# Recognition of a GrpB Family Protein by a Nanobody

The target is a GrpB family protein from Gammaproteobacteria, and the binder is a 116-residue nanobody.

Target sequence: LDIFVGVDKQQLERSVSALKQLGFEEKRDTLRTHQLCMLESTNEQDVALQVVELGSEFECFLTFRDKLRENSSLVGEYNSLKRECEGLEANAYREKKSAFIEGVLSSQ

Starting design: QVQLQESGGGLVQAGGSLRLSCVASGRISRYSAMVWFRQAPGKERKFVAAIFRTTTYYAESVKGRFTISRDNAKNTVHLQMNSLKPEDTAVYYCHSEDGFTNQHYWGKGTQVTVSS

Modelled complex:
Amino acid sequence: LDIFVGVDKQQLERSVSALKQLGFEEKRDTLRTHQLCMLESTNEQDVALQVVELGSEFECFLTFRDKLRENSSLVGEYNSLKRECEGLEANAYREKKSAFIEGVLSSQ
Amino acid sequence: QVQLQESGGGLVQAGGSLRLSCVASGRISRYSAMVWFRQAPGKERKFVAAIFRTTTYYAESVKGRFTISRDNAKNTVHLQMNSLKPEDTAVYYCHSEDGFTNQHYWGKGTQVTVSS
Repeated sequence: LDIFVGVDKQQLERSVSALKQLGFEEKRDTLRTHQLCMLESTNEQDVALQVVELGSEFECFLTFRDKLRENSSLVGEYNSLKRECEGLEANAYREKKSAFIEGVLSSQ
Repeated sequence: QVQLQESGGGLVQAGGSLRLSCVASGRISRYSAMVWFRQAPGKERKFVAAIFRTTTYYAESVKGRFTISRDNAKNTVHLQMNSLKPEDTAVYYCHSEDGFTNQHYWGKGTQVTVSS
């Protein structure tokens, strides 16, 4: 389960500290900046958070999530990419998925 | 699966330069972060440099000496390493992070050895 958490400018470190008190730890071997931090739960299996500063270059992760939440047709298109790529190599699916995400993000 | 292959490592004297390359087997989205990590013997893997969209990031220990760049036409990320020091000795790993899917890919690493 991957959860995106948007935070206001310069609130990332305070938010990360609070999440650590709630049973999360920073994930090793991931990109960590003053605008992006990934954490994983110490208490629940397969729960991860991506903490993202609003207005940063990383906000695109929240934007894509929000566009899918607003449009069930886009969700349908996204979910059907696997079927469209049956019989193709795994790179074909990844390339179609990347193109879809880029298209959604560029449409606004 | 994306396959990442590093090259360009080797033995170099202090003060010298090396250029590392990381070639991906599939297209890498412009919304993926491409990251270099390094691991010295007996130490934890540590961040070196990253490129995400238009922005580059560097560890303090390498700022001004290392430059990361991306060639999207060739599916390649480079790390230019100048003014090398013995403490730069490590295995250097190329890493790709897709923040939309939380998918992470690693290369096998390339050894850099800096002699004094």

Residues are numbered sequentially along each chain, without an antibody numbering scheme. All structures and binding effects here are computed from models rather than measured.

The starting nanobody uses all three CDR loops and part of its framework. Its Y31, F52 and F100 meet a largely nonpolar helical surface that includes target F58, C60, F61, F64, I101 and L105. Framework residues F37, R45, F47 and W106 lie against the target's D29–L31 loop. Each design is compared with its parent, the best design up to that point.

## 1. G99L

The predicted verdict on G99L is essentially unchanged binding. The CDR3 glycine's backbone hydrogen bond to target Q50 gives way to leucine contacts with target L36, M38, F58 and F61. The pose shifts and binder F37 leaves the target loop, so gains and losses may cancel. The starting design remains the parent.

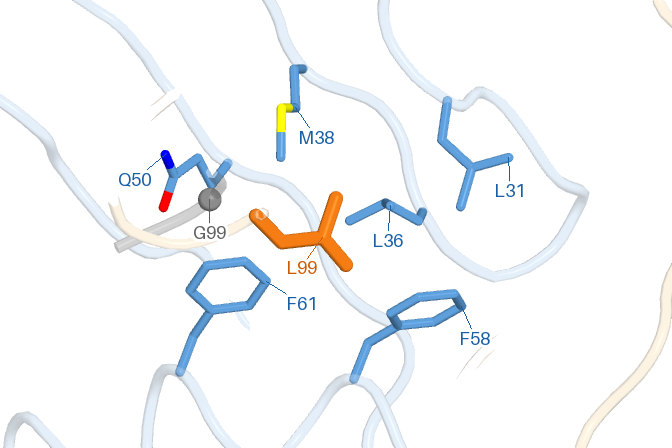
G99L beside target L36, M38, Q50, F58 and F61, with the old side chain gray, the new one orange and target residues blue. These views use one predicted model apiece and draw its polar contacts as dashes; a bond that most other predictions lack is treated as absent in the text.

## 2. F52Y+R53L

In the F52Y+R53L variant, predicted recognition is about equal to the parent's. In CDR2, R53 loses its hydrogen bond to the backbone of target E57, but Y52 makes one, perhaps compensating. The tyrosine keeps contact with target E57 and F58 while leaving F61. Neither mutation is retained.

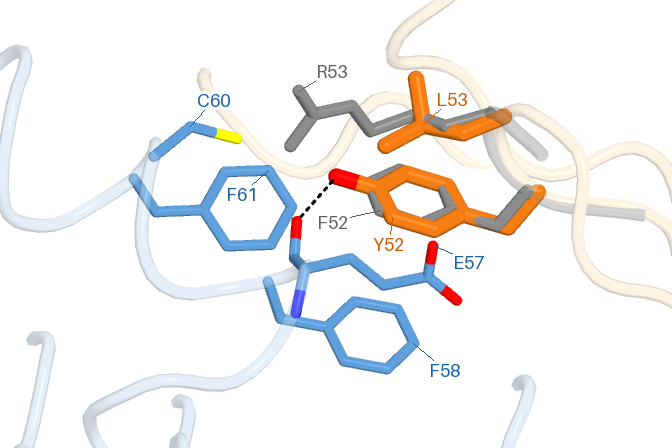
F52Y+R53L with target E57, F58, C60 and F61.

## 3. F52L

When F52L is modeled, the complex is strongly destabilized. Leucine still touches target E57 and F58 but misses F61. The tolerated tyrosine variant also misses F61, so the likelier explanation is the loss of a broad aromatic face. The parent keeps F52.

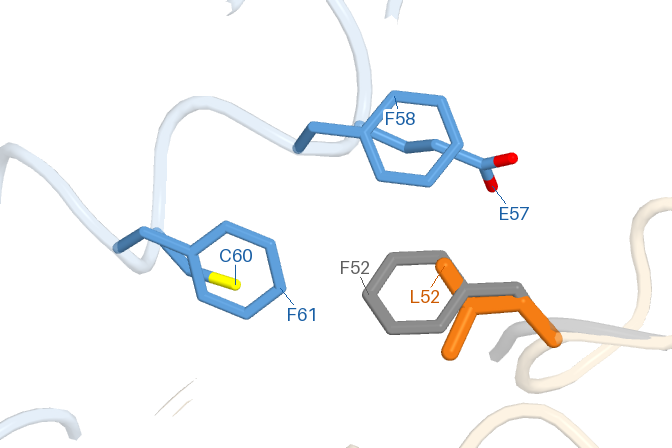
F52L with target E57, F58, C60 and F61.

## 4. R30I+Y57F

R30I+Y57F rates as a gain in predicted binding. CDR1 position 30 only grazes target E102 with either side chain, and the CDR2 ring at 57 rests on target T33 and F58 with or without its hydroxyl. Binder F52 adds a contact with target C60, but these small changes do not clearly explain the result. This design becomes the parent.

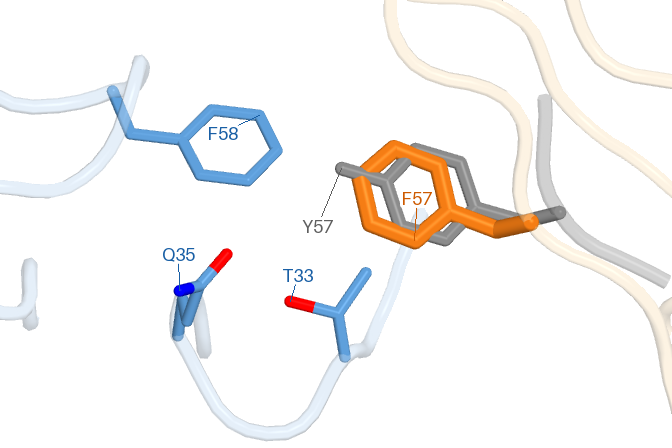
Y57F with target T33, Q35 and F58.

## 5. F57Y+D98N

The modeled interaction with the F57Y+D98N variant is largely unaffected. The restored tyrosine hydrogen-bonds to target Q35 and adds contact with H34, while binder F52 and R53 lose contacts. CDR3 position 98 stays at the fringe of target S98. Position 57 appears to accept either ring, and the parent stands.

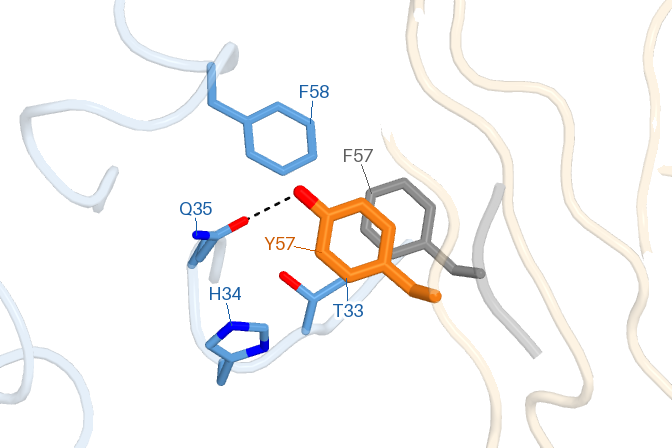
F57Y with target T33, H34, Q35 and F58.

## 6. Y31G+T55F

Y31G+T55F is predicted to make the nanobody a far poorer binder. In the parent, Y31 in CDR1 covers target C60, E102 and L105, and T55 in CDR2 hydrogen-bonds to target E57. The variant cannot be placed reliably, so its contacts are unknown. Removing one ring or crowding in another could each be responsible, and both mutations are dropped.

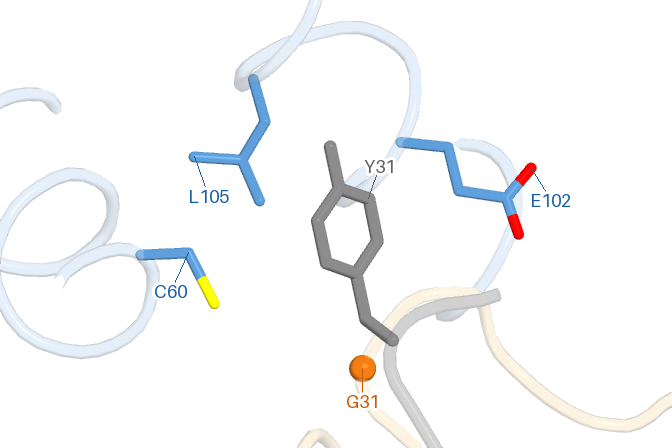
Y31G, laid onto the parent's pose, with target C60, E102 and L105.

## 7. T55V+T101E

For T55V+T101E, the computed verdict is improved binding. Valine trades the hydrogen bond to target E57 for a packing contact. In CDR3, T101 merely rests against target K97, whereas glutamate forms salt bridges with target K82 and K97 and hydrogen bonds with Y78 and Y93. Lysines and tyrosine hydroxyls suit a carboxylate, which plausibly explains the gain, although the valine's share is unknown. Both mutations pass into the new parent.

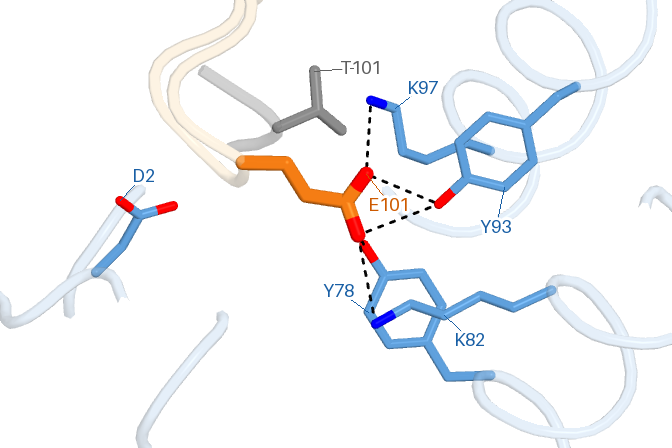
T101E with target Y78, K82, Y93 and K97.

## 8. S29W

In the S29W variant, modeled recognition improves over the parent's. The CDR1 serine offers just a hydrogen bond to target E102. Tryptophan also bonds there and lies across target S98, I101 and E102, probably helping by covering helix surface without sacrificing the polar link. Binder R27 gains a salt bridge to target E95, while binder E101 loses its bridge to K82. S29W is carried forward.

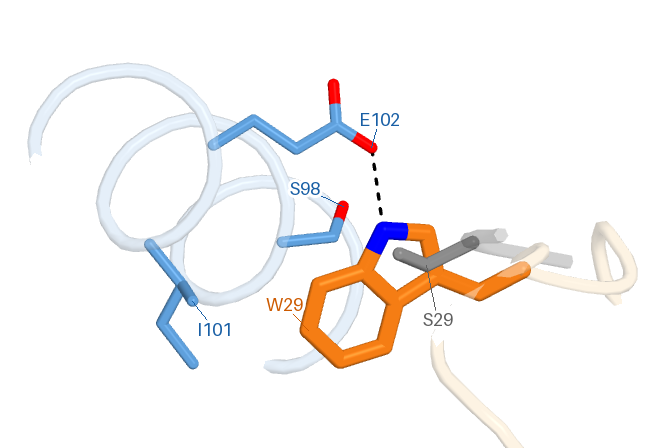
S29W with target S98, I101 and E102.

## 9. V35S+F57V

Modeling V35S+F57V destabilizes the complex. At binder position 57, valine reaches target T33 but not F58, which both aromatic residues touch. Serine at 35 gives up a marginal contact with target L31, and binder A50 and E97 also stop packing against that leucine. Thinner nonpolar packing at either site could account for the loss. The parent is kept.

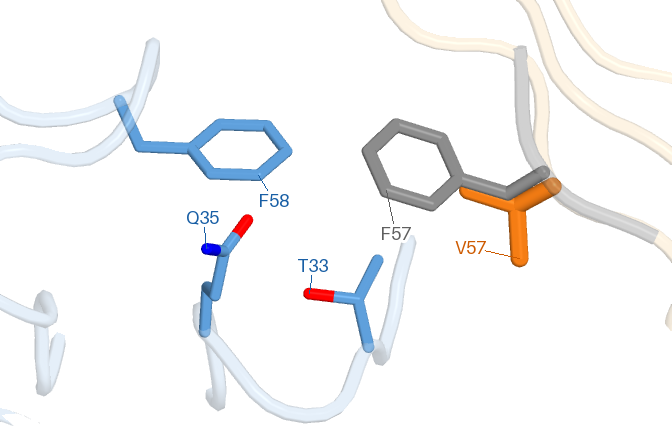
F57V with target T33, Q35 and F58.

## 10. G26A+T54L

G26A+T54L counts as roughly neutral for predicted binding. Alanine turns a glancing CDR1 contact into packing against target R94, while leucine in CDR2 loses the threonine's faint contact with target E57. Binder F100 slips off target L105 without evident cost. Both mutated positions seem peripheral, and neither change is adopted.

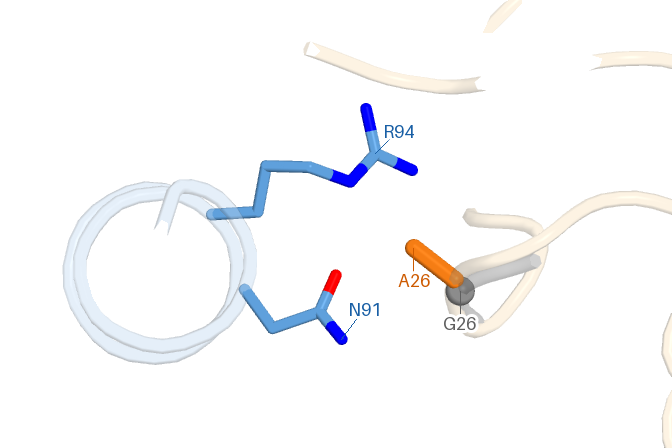
G26A with target N91 and R94.

## 11. F100Y

The predicted interaction with the F100Y variant suffers badly. This CDR3 ring still meets target C60, F61, F64 and I101 but loses L105, and binder W29 loses its hold on target E102. Since design 10 tolerates losing the L105 contact, the penalty more likely comes from forcing a polar hydroxyl into a snug, nonpolar pocket. F100 stays.

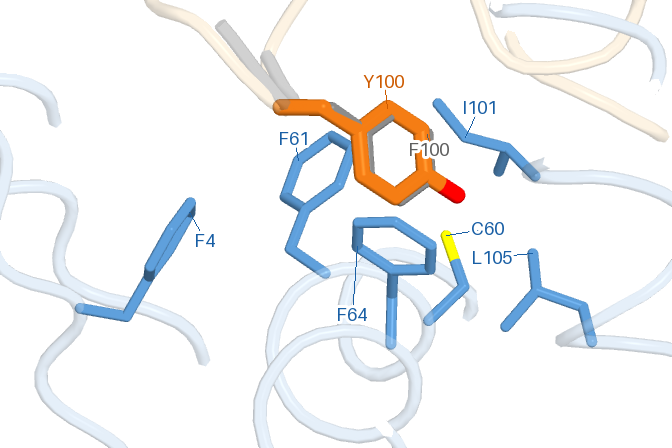
F100Y with target C60, F61, F64, I101 and L105.

## 12. A33L+Y105R

Against the parent, A33L+Y105R is expected to give a poorer binder. Leucine in CDR1 reaches target L31 and F61, where alanine only brushes L31. CDR3 position 105 has no lasting target contact before or after. Binder R53 and E101 lose some packing, but the contacts offer no clear cause. The pair is set aside.

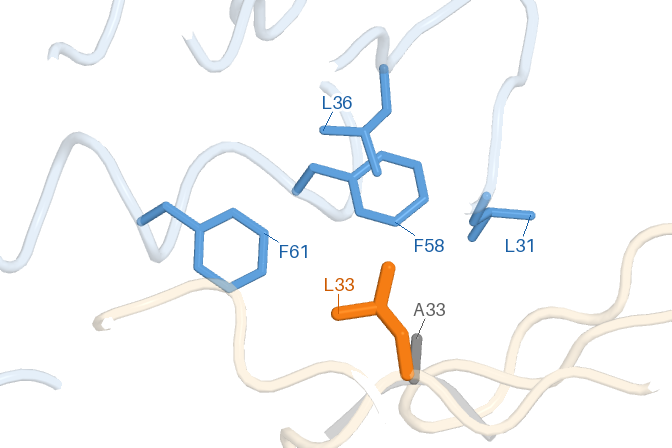
A33L with target L31 and F61.

## 13. F52L+F100L

The predicted verdict on F52L+F100L is sharply reduced binding. The parent's two rings share target C60 and F61 and together span the surface from E57 to L105. With both replaced, the model finds no dependable binding arrangement. F52L is already damaging alone, so this design says little about F100L itself. The parent is unchanged.

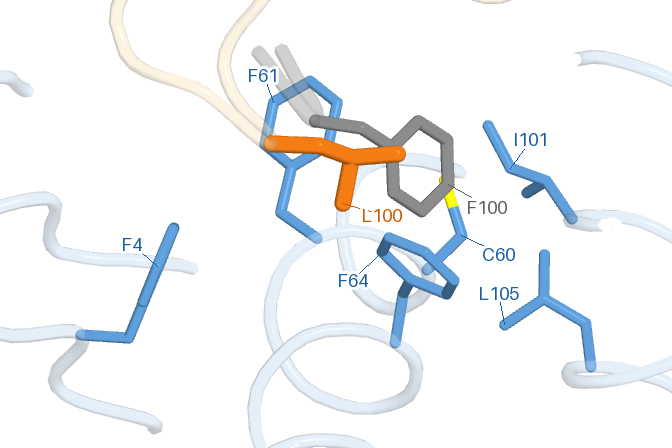
F100L with target C60, F61, F64, I101 and L105.

## 14. R53K+F100P

In the R53K+F100P variant, computed recognition is far poorer than in the parent. Lysine preserves the arginine's hydrogen bond, packing and salt bridge with target E57. Proline loses target C60 and L105, and its neighbors G99 and E101 lose hydrogen bonds to target Q50 and Y93. Suspicion falls on the proline, which may underfill the pocket and distort CDR3. Neither mutation is kept.

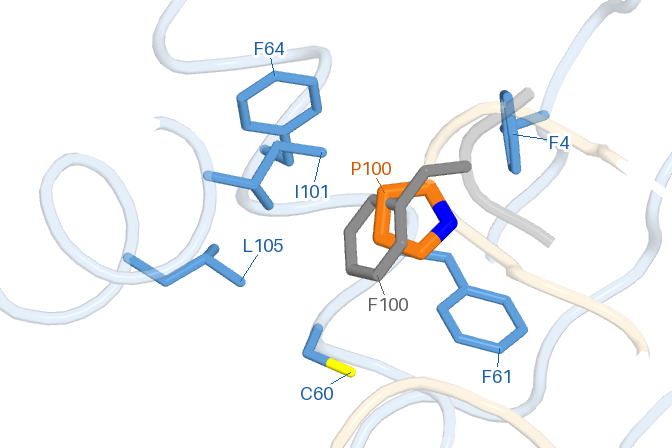
F100P with target C60, F61, F64, I101 and L105.

## 15. G26L

When G26L is modeled, the complex is about as stable as before. Leucine lies against target N91 and R94, which glycine hardly reaches. As with alanine, extra contact at this polar edge seems to bring little. The parent retains glycine.

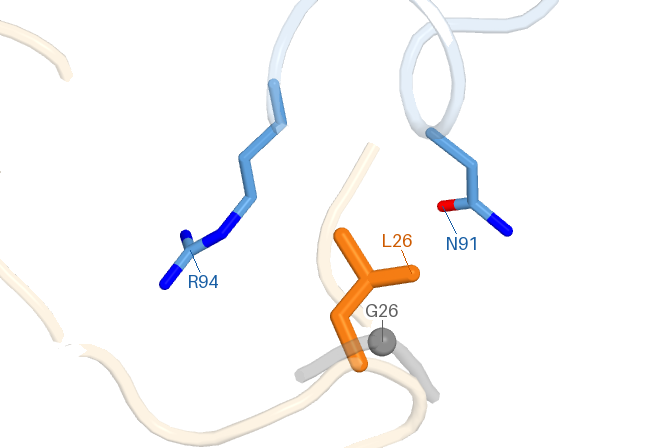
G26L with target N91 and R94.

## 16. F57Y+F100P

F57Y+F100P rates as a heavy loss for predicted binding. Tyrosine keeps the contacts with target T33 and F58, while proline again touches only target F61, F64 and I101. Binder F52 and R53 also lose contacts. Because F57Y is tolerated in design 5, the proline is the probable cause. The parent stands.

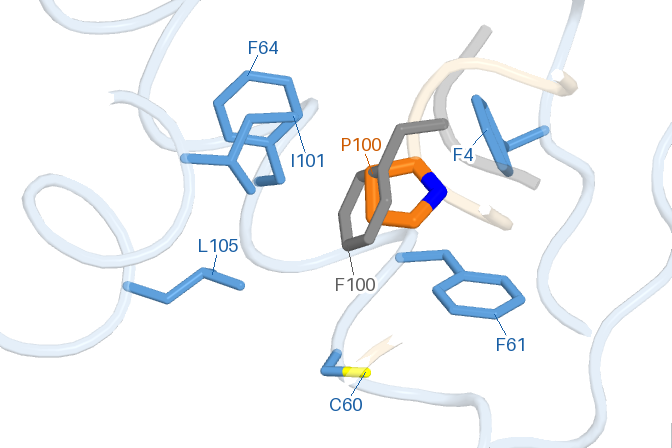
F100P with target C60, F61, F64, I101 and L105.

## 17. R27Y+E101Q

The modeled interaction with the R27Y+E101Q variant suffers. Tyrosine in CDR1 spreads over target N91, R94, E95 and S98 but forfeits the salt bridge to E95. Glutamine bonds to target S98 in place of Y78 and Y93 and cannot form the salt bridge to K97. Charge pairing seems to matter along this helix, though the two losses cannot be separated. Both mutations are discarded.

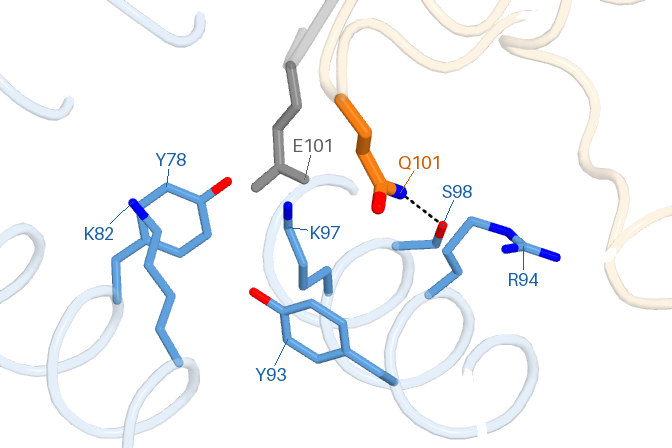
E101Q with target Y78, Y93, K97 and S98.

## 18. F100L

F100L alone is predicted to leave a much poorer binder. Leucine keeps target F61, F64 and I101 but not C60 or L105, and binder W29 and R53 lose hydrogen bonds. Nonpolar character is apparently insufficient without the size and flat shape of phenylalanine. The parent is retained.

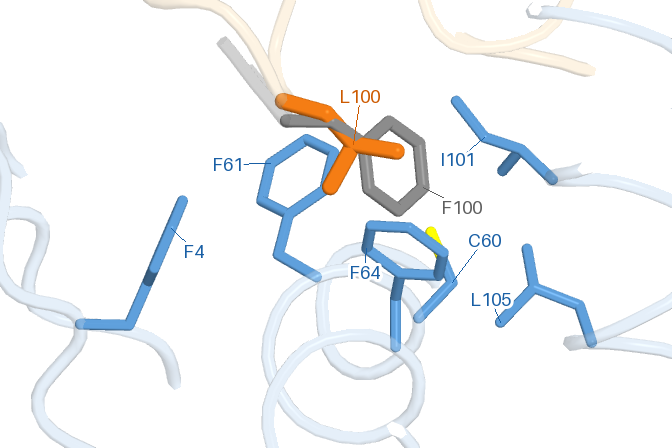
F100L with target C60, F61, F64, I101 and L105.

## What the target wants from a binder

The best design is design 8, which carries S29W+R30I+T55V+Y57F+T101E. It is predicted to bind far better than the starting nanobody, and its interface is modeled with confidence.

Final design: QVQLQESGGGLVQAGGSLRLSCVASGRIWIYSAMVWFRQAPGKERKFVAAIFRTVTFYAESVKGRFTISRDNAKNTVHLQMNSLKPEDTAVYYCHSEDGFENQHYWGKGTQVTVSS

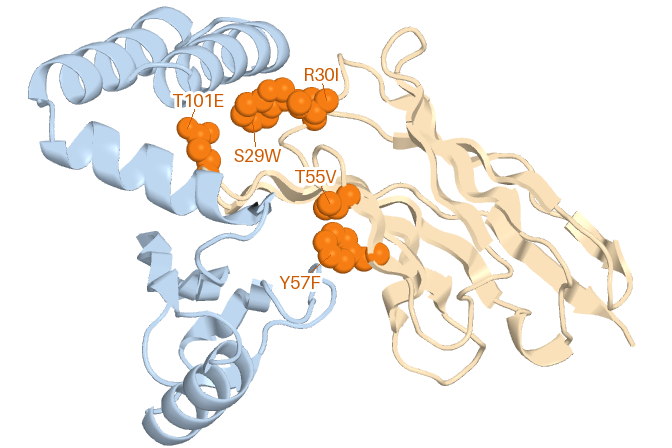
The final complex, with the target pale blue, the binder pale orange and side chains that differ from the start as orange spheres.

The predictions favor an aromatic core. Binder position 100 needs phenylalanine in the pocket formed by target C60, F61, F64, I101 and L105, as every variant with tyrosine, leucine or proline there fares far worse. Position 52 wants an aromatic ring against target E57 and F58, and position 57 appears to want one against T33 and F58. Tryptophan at 29 is favored over serine beside target I101 and E102. Y31 is prudent to keep, although its removal is never tested alone.

Around this core, the models favor complementary charges, with binder E101 facing target K97, Y78 and Y93, and binder R27 facing target E95. This evidence comes from paired mutations, as does that for I30 and V55. The framework contacts with the target's D29–L31 loop persist in the final design but are not mutated directly.

The predictions argue against shrinking the core rings, adding a hydroxyl at 100 or neutralizing both charges. Extra nonpolar bulk at 26 or 99 adds contacts without improving predicted binding.